Client: The site on this Aeromonas CesT family type III secretion system chaperone combines leucine, isoleucine and proline side chains with histidines, threonines and a strand edge. How does a minibinder cover the greasy parts while satisfying the polar ones?

The target sequence is MNEQFDAALNALGHHLGIPLTTTEGVASITLDNSHTIHLAAIGDSQLALFVRLSPLKDAEQAIALLQQNLFSANPASPRIALSPDNHLILWSQHPLSAMDGSTLYQALTTLHHHSLSGLSASSDISESDRHDYSPSPLLKV

The 83-residue starting binder is SEELREYFEQFGEYEIPPGGPPNVTVQVSPEQYEEILKFLEKNLEEIEKEENRRVFFLKKFGVLYELFREGDKYFFVRRIVKQ

Predicted structure:
């Protein structure tokens, strides 16, 4: 199962023009100095992509995000979760059997796009779209 | 290293540059950092050299490859140069 994940990563790397590696089973990719997207195998048959975003701002934001998190026709569409340390986590999950370079690239860019524009606080999210942005973020809990 | 060699060998044979955004950064291990550096030093023109940052140019496609360290973390960057 790690072999299938490694093959998918190698195919993605050729698509992106950069070899991809893992550290403790996780690949970490930053597109255009935005949020870092992490990729990891889950069990032996699933691939997760996930992005740690800003801390949850307040209860009003939490409600808005929960309202956006309803089921959809596409089970692979990105979803929002909250980490134990109160950070928003944007994620999607896919069968490894469905992943090649093209489909993984599509999943990566879908998550990247959502990280820039898919949240209800979109003006604050655009301010924080640079990965190495200084520690004065607009979204603060 | 065989994987890195195959990767760059295939990349050099592309008719067009790879797609994707202009800037892609990957966190790498110290061992991968050194393997990539050895490959870049041998095969590409180094255009910038600083204490914690090395920049190489792949002329064929107008691509910059950058290696840098930040604390105990190591990074590899592919940057597409626009004309």
């Amino acid at each position: 199962m790690n072999e299938q994940f490694d093959a998918a990563l190698n195919a993605l790397g050729h698509h992106l023009g950069i070899p991809l590696t893992t550290t403790e089973g996780v690949a970490s990719i930053t597109l255009d100095n935005s949020h870092t997207i992490h990729l990891a195998a889950i069990g032996d048959s699933q691939l997760a992509l996930f992005v740690r975003l800003s801390p949850l701002k307040d209860a009003e934001q939490a409600i808005a995000l929960l309202q956006q998190n309803l089921f959809s026709a596409n089970p692979a569409s990105p979803r929002i979760a909250l980490s134990p340390d109160n950070h928003l986590i944007l994620w999607s999950q896919h069968p490894l059997s469905a992943m090649d370079g093209s489909t993984l690239y599509q999943a990566l860019t879908t998550l990247h796009h959502h990280s820039l524009s898919g949240l209800s606080a979109s003006s604050d999210i655009s301010e924080s779209d640079r990965h190495d942005y200084s520690p004065s973020p607009l979204l603060k809990v | 290293s065989e994987e890195l060699r195959e990767y760059f060998e295939q990349f050099g044979e592309y008719e067009i540059p790879p797609g994707g955004p202009p800037n892609v950064t990957v966190q790498v291990s110290p061992e991968q950092y050194e393997e990539i550096l050895k490959f870049l030093e041998k095969n590409l023109e180094e255009i910038e050299k600083e204490e914690n940052r090395r920049v190489f140019f792949l002329k064929k496609f107008g691509v910059l490859y950058e290696l840098f360290r930040e604390g105990d973390k190591y990074f590899f960057v592919r940057r597409i140069v626009k004309q």

Consultant: Every structure and outcome here comes from prediction, and none from experiment. At the start, binder strand 1 pairs with the backbone of target Ser28, Thr30 and Asp32, while helix 1 and strand 5 cover the target loop around Ile18 and Pro19. Each variant is built on and compared with the best design so far, the template.

Client: What does Phe8→Ile do in the binder's first helix?

Consultant: Predicted binding is about the same, so the template stays. Phenylalanine rests against target Pro19, whereas the smaller isoleucine only grazes it, suggesting that this ring contact is dispensable.

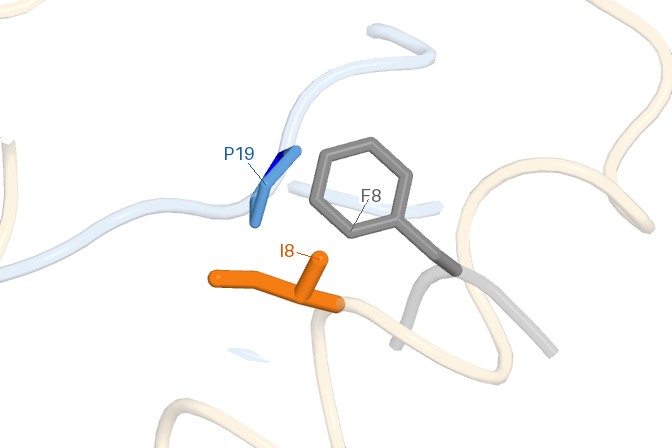
Phe8→Ile near target Pro19, with the old binder laid onto the new pose, the old side chain gray, the new orange and target residues blue. Throughout, dashed lines are the polar contacts of just the one model drawn; the description keeps to bonds found in a majority of the models.

Client: And Gly20→Val with Phe61→Asn, both in loops?

Consultant: This variant ranks better and becomes the template. Glycine hardly reaches target Tyr105, while valine settles against target Leu16. Position 61 has no lasting target contact either way. Added hydrophobic contact or a stiffer loop might help, but neither substitution is tested alone.

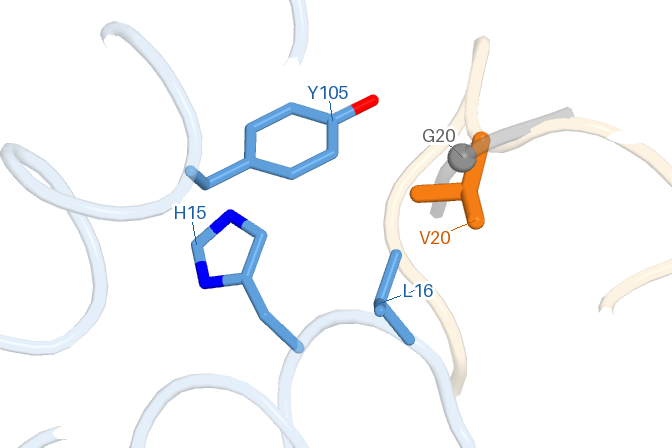
Gly20→Val beside target His15, Leu16 and Tyr105.

Client: What about combining Phe8→Tyr, the loop substitution Tyr14→Phe and, in helix 2, Gln32→Lys?

Consultant: Predicted binding is far weaker, and all three are dropped. In the template, Phe8 skims target Pro19, Tyr14 lies against target His14, and Gln32 hydrogen-bonds to target Thr21 and the Thr22 backbone. The variant cannot be placed reliably on the target, so its contacts offer no explanation.

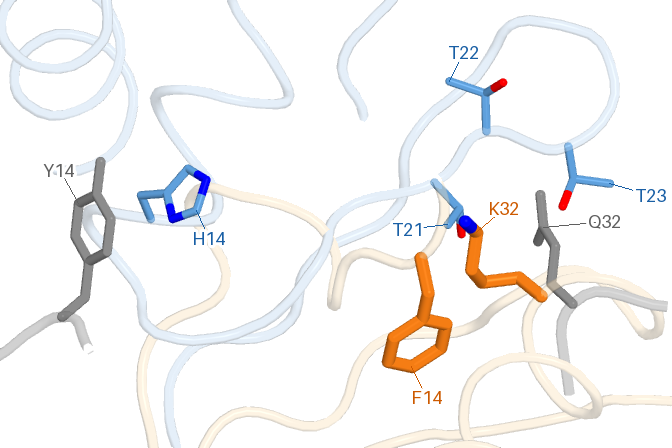
Gln32→Lys and Tyr14→Phe laid onto the earlier pose, with target His14, Thr21, Thr22 and Thr23.

Client: How does Pro21→Ala fare, just before strand 1?

Consultant: It is expected to reduce affinity, so proline stays. Proline sits against target Leu31, whereas alanine makes no stable contact, and binder Val20 loses target Leu16. The ring probably supplies both nonpolar surface and a restraint on the loop's shape.

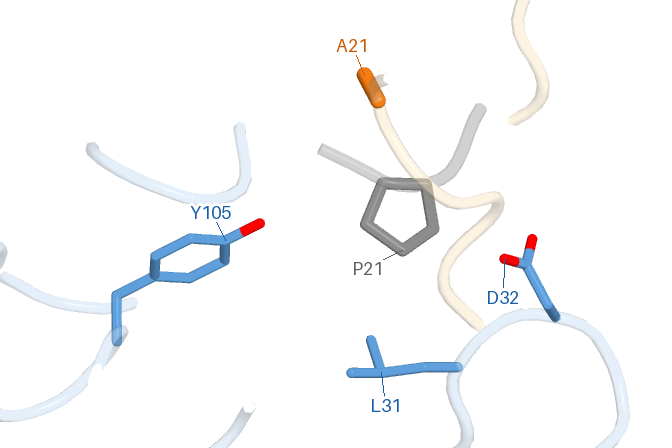
Pro21→Ala with target Leu31, Asp32 and Tyr105.

Client: And Val28→Leu, just after that strand?

Consultant: It ranks about level and is not kept. Valine only brushes target Thr21 and Thr23, and the longer leucine merely brushes Thr21.

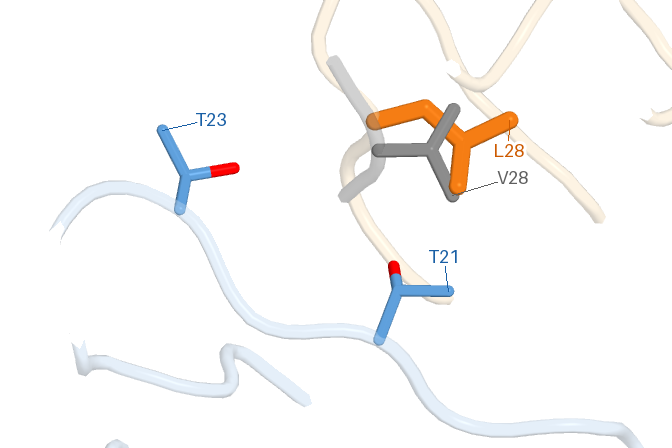
Val28→Leu near target Thr21 and Thr23.

Client: What if that position turns polar, with Val28→Ser?

Consultant: The predicted effect is again neutral, and valine remains. Serine makes the same glancing contacts with the target threonines. With larger and more polar side chains both tolerated, this position seems peripheral.

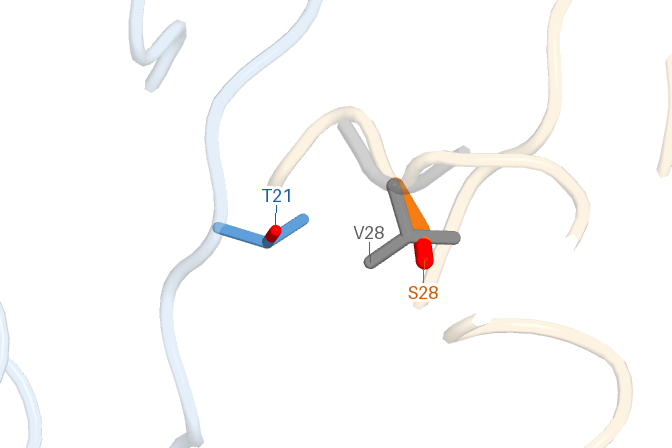
Val28→Ser near target Thr21, with the old binder laid onto the new pose.

Client: What happens with Gln10→Leu in helix 1, Val20→Asn and, in strand 5, Arg78→Leu?

Consultant: Predicted affinity is lower, so the template stands. Leu10 meets target His14 more fully than glutamine does, but Asn20 lets go of target Leu16. Leu78 lies against target Gly17 and Ile18, yet cannot donate arginine's hydrogen bond to the Leu16 backbone. Either loss could matter, and this variant cannot separate them.

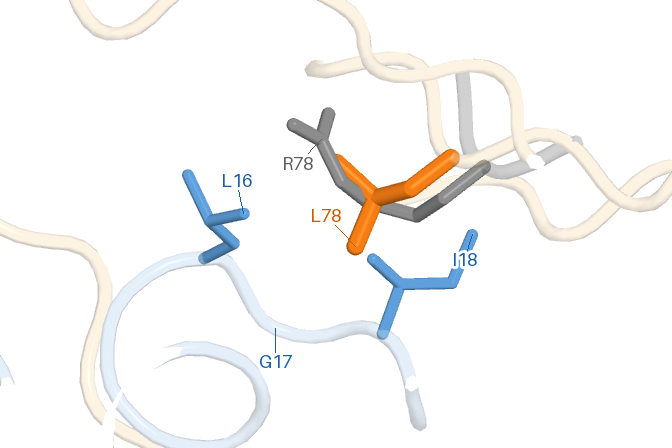
Arg78→Leu beside target Leu16, Gly17 and Ile18.

Client: How about Asn23→Ile in strand 1?

Consultant: Predicted binding is stronger, giving a new template. Asparagine's side-chain hydrogen bond to target Asp32 goes, but the backbone bonding persists. Elsewhere, binder Glu3 gains a hydrogen bond to target Thr22, and Pro21 reaches target Tyr105. Beta-branched residues favor extended backbones, so isoleucine may steady the paired strand.

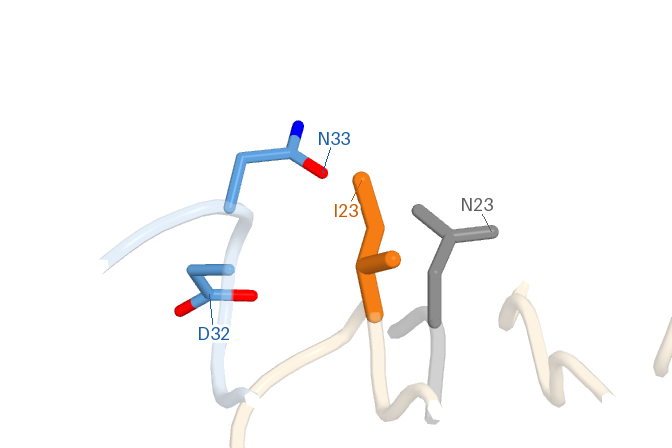
Asn23→Ile with target Asp32 and Asn33.

Client: And Val20→Ser together with Ile23→Ser?

Consultant: That pair ranks far worse and is discarded. Ser20 gives up target Leu16 and scarcely meets His15 and Tyr105, while binder Tyr7 loses its bond to the target Gly17 backbone. Ser23 still pairs with target Asp32. Losing hydrophobic surface and beta-branching together is a plausible cause.

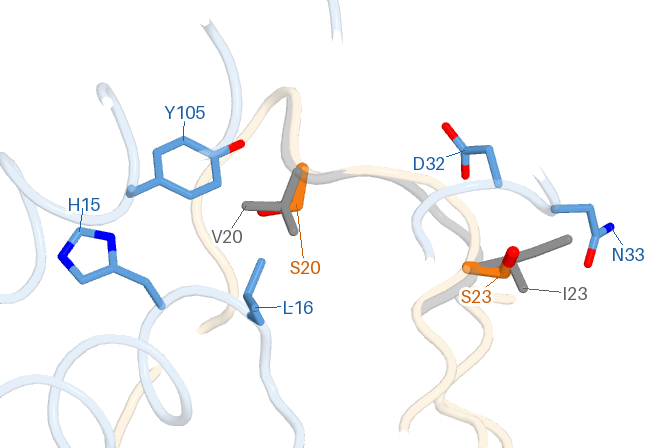
Ile23→Ser and Val20→Ser among target His15, Leu16, Asp32, Asn33 and Tyr105.

Client: What does Val24→Leu do in strand 1?

Consultant: The predicted effect is negative, so valine is retained. Both side chains nestle among target Leu16, Ile18 and Leu31, but binder Glu3 loses its bond to target Thr22 and Gln10 leaves target His14. Leucine's extra length may nudge the binder out of place, or it may suit the strand less well.

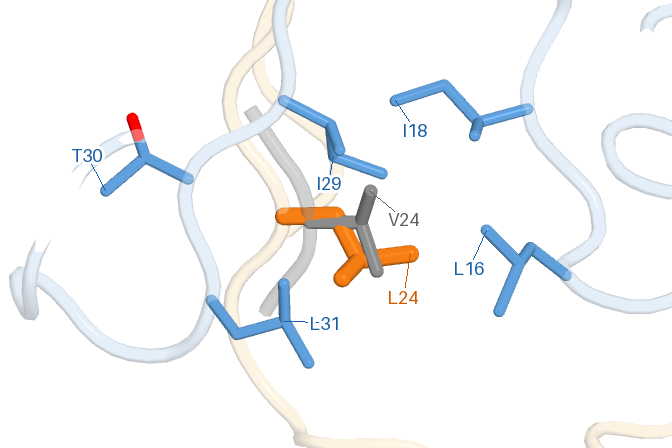
Val24→Leu with target Leu16, Ile18, Ile29, Thr30 and Leu31.

Client: What about Leu4→Asn in helix 1?

Consultant: Predicted affinity hardly changes, and leucine stays. It covers target Pro19 and Thr21, which asparagine does not. The binder shifts, however, bringing its Phe11 onto target Pro19 and its Tyr7 onto target Asn10, which may compensate.

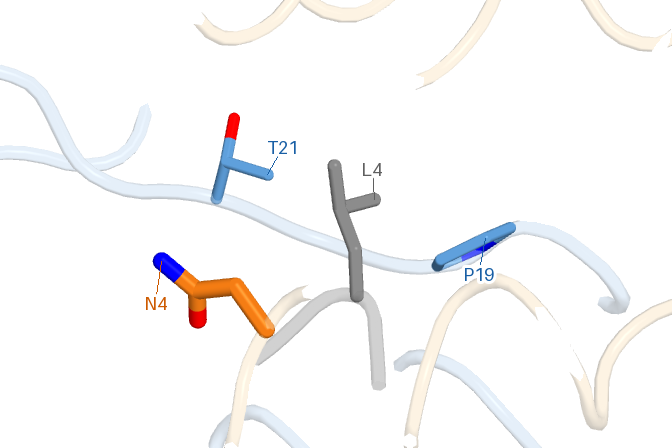
Leu4→Asn near target Pro19 and Thr21.

Client: And the neighboring charge reversal, Glu3→Lys?

Consultant: It ranks about the same and is not adopted. Glutamate hydrogen-bonds to target Thr22 but sits near the like-charged target Asp6. Lysine loses that bond and only skims Asp6, so relieved repulsion may offset the loss.

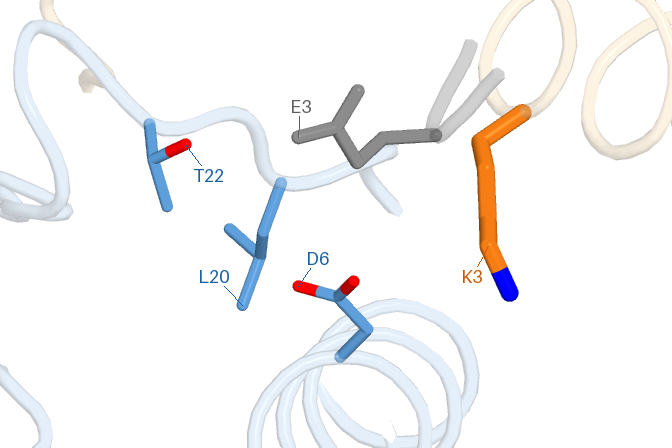
Glu3→Lys with target Asp6, Leu20 and Thr22.

Client: Further along that helix, what does Gln10→Ser do?

Consultant: No real change in affinity is expected, and the template holds. Glutamine leans on target His14, while the shorter serine hardly reaches it, so that contact appears to count for little.

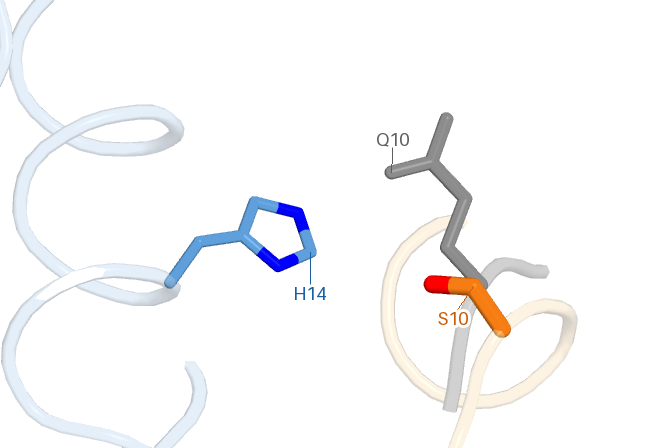
Gln10→Ser beside target His14.

Client: How does the loop substitution Ile16→Val fare?

Consultant: Modelled binding is much the same, so isoleucine remains. Its contact with target Gly17 fades to light touches along His15, Leu16 and Gly17. Binder Val20 also loses target Leu16, which argues against that contact being essential.

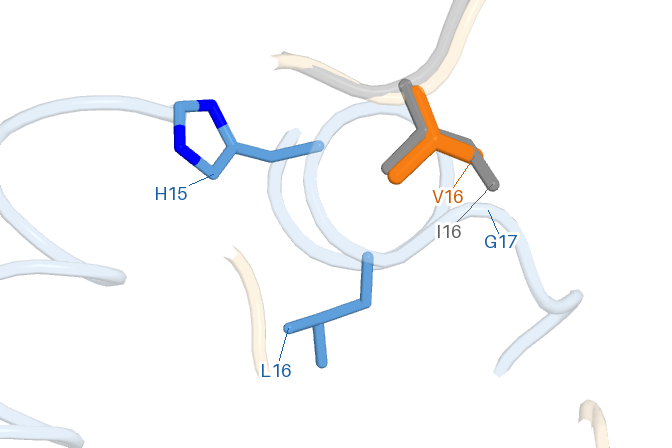
Ile16→Val near target His15, Leu16 and Gly17.

Client: What of Val20→Tyr with Val26→Met in strand 1?

Consultant: Predicted affinity is far lower, and neither is kept. Tyr20 retains target Leu16, adds Tyr105 and hydrogen-bonds to His15, so extra contacts are no guarantee. Met26 leaves target Ile18 for Pro19 and Leu20. Replacing a compact strand residue with a long, flexible one may spoil the fit, though the bulky tyrosine could also be responsible.

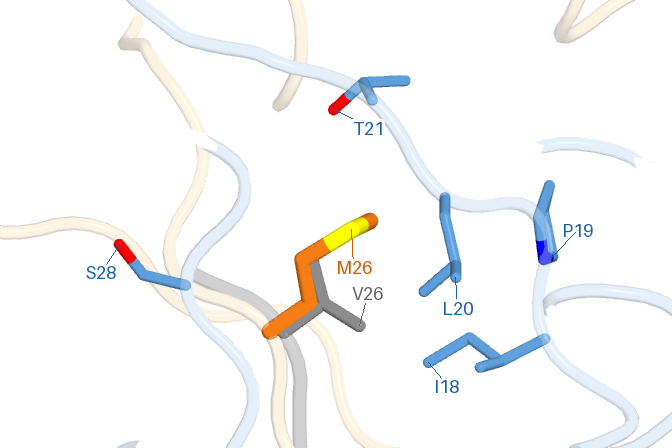
Val26→Met among target Ile18, Pro19, Leu20, Thr21 and Ser28.

Client: And Val24→Ile with Arg78→Trp?

Consultant: The predicted effect is strongly negative, leaving the template unchanged. Ile24 keeps target Ile18 and Leu31 but trades Leu16 for Ile29. Trp78 stays against target Ile18 without arginine's bond to the Leu16 backbone, and binder Tyr7 loses its bond to target Gly17. Crowding and unsatisfied backbone groups are possible causes, with neither substitution isolated.

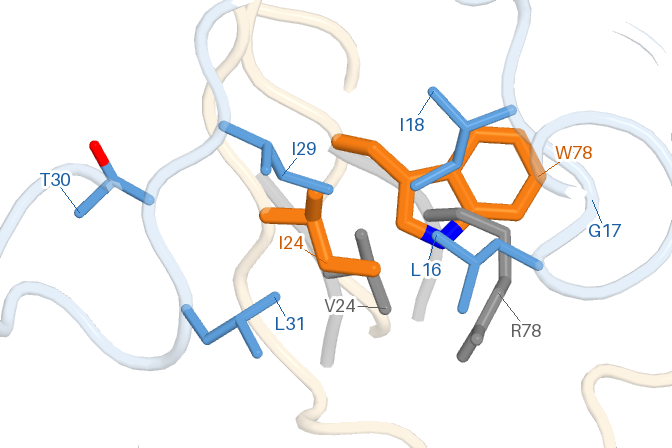
Val24→Ile and Arg78→Trp with target Leu16, Gly17, Ile18, Ile29, Thr30 and Leu31.

Client: What does Ser29→Arg do in the loop after strand 1?

Consultant: It is expected to enhance affinity and joins the template. Serine only grazes target Thr23, whereas arginine hydrogen-bonds to the target Thr22 backbone. Binder Glu3 also gains a bond to that backbone and no longer sits close to target Asp6. Arginine's long reach probably helps secure this edge of the interface.

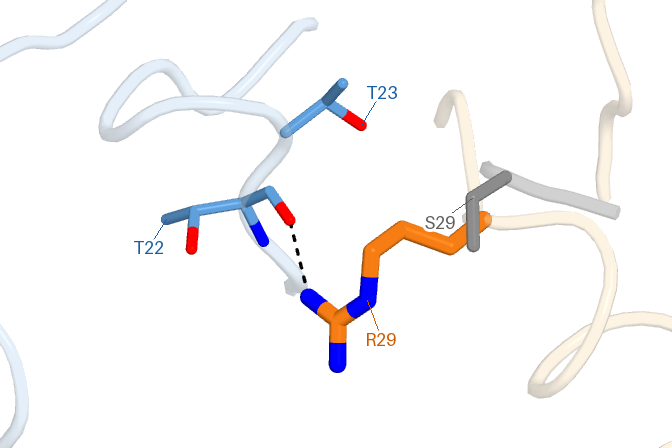
Ser29→Arg beside target Thr22 and Thr23.

Client: How about Val77→Thr in strand 5?

Consultant: The ranking is essentially unmoved, so valine stays. These similarly shaped side chains both make only marginal contact with target Ile18, and the new hydroxyl finds no target partner.

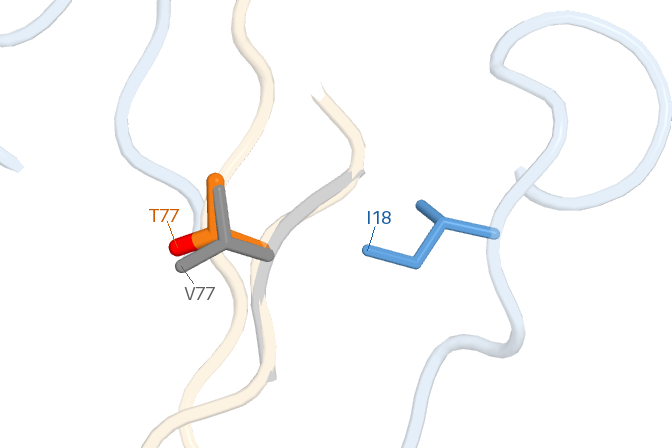
Val77→Thr near target Ile18.

Client: What happens with Tyr7→Phe and Gln10→Leu in helix 1, plus the loop substitution Pro22→Lys?

Consultant: Predicted binding is stronger, and all three enter the template. Phe7 keeps target Pro19 but loses Ile18, and Leu10 lacks even glutamine's faint contact with target His14. Lys22 replaces proline's packing against target Asp32 with a backbone hydrogen bond. Proline has no backbone NH to donate, so supplying one may help, but no single substitution can take the credit.

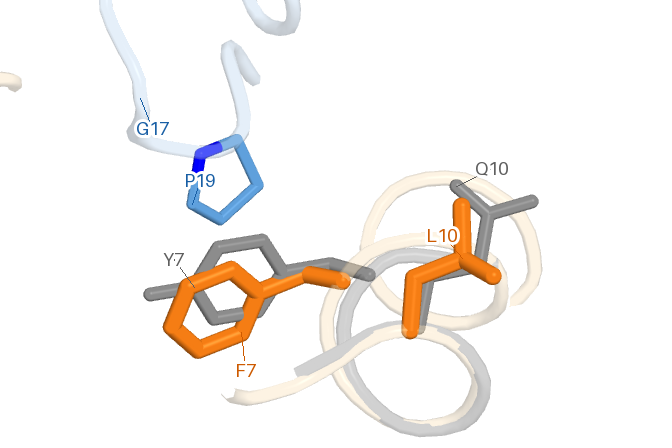
Tyr7→Phe and Gln10→Leu near target Gly17 and Pro19, with the old binder laid onto the new pose.

Client: Which design comes out best overall?

Consultant: That latest template, which ranks far better than the start and has a confidently predicted interface. It carries Tyr7→Phe, Gln10→Leu, Gly20→Val, Pro22→Lys, Asn23→Ile, Ser29→Arg and Phe61→Asn.

Its sequence is SEELREFFELFGEYEIPPGVPKIVTVQVRPEQYEEILKFLEKNLEEIEKEENRRVFFLKKNGVLYELFREGDKYFFVRRIVKQ

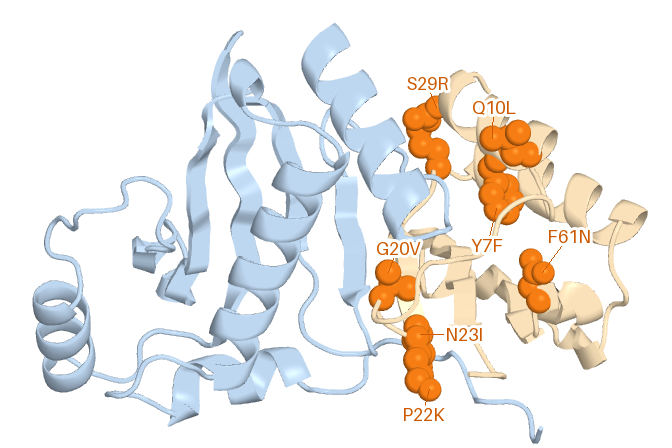
The final complex, with the target pale blue, the binder pale orange and side chains that differ from the start as orange spheres.

Client: So what does this target want from a binder?

Consultant: The predictions favor a beta-branched strand, with binder Ile23, Thr25 and the nearby Gln27 pairing through their backbones with target Asp32, Thr30 and Ser28. Compact Val24 and Val26 cover the target's hydrophobic patch around Ile18, with Pro21 on target Leu31 and the rings of Phe7 and Phe76 on target Pro19. Around that core they favor hydrogen bonds: Arg29 and Arg78 to the target backbone at Thr22 and Leu16, Gln32 to target Thr21, and the Lys22 backbone to target Asp32.

Binder positions 3, 4, 8, 10, 16, 28 and 77 tolerate the single substitutions tried. The clearest things to avoid are alanine at 21 and leucine at 24. Replacing Val20 with a polar or bulky residue, lengthening Val26 or removing Arg78 also accompanies weaker predicted binding, though that evidence comes only from combined substitutions.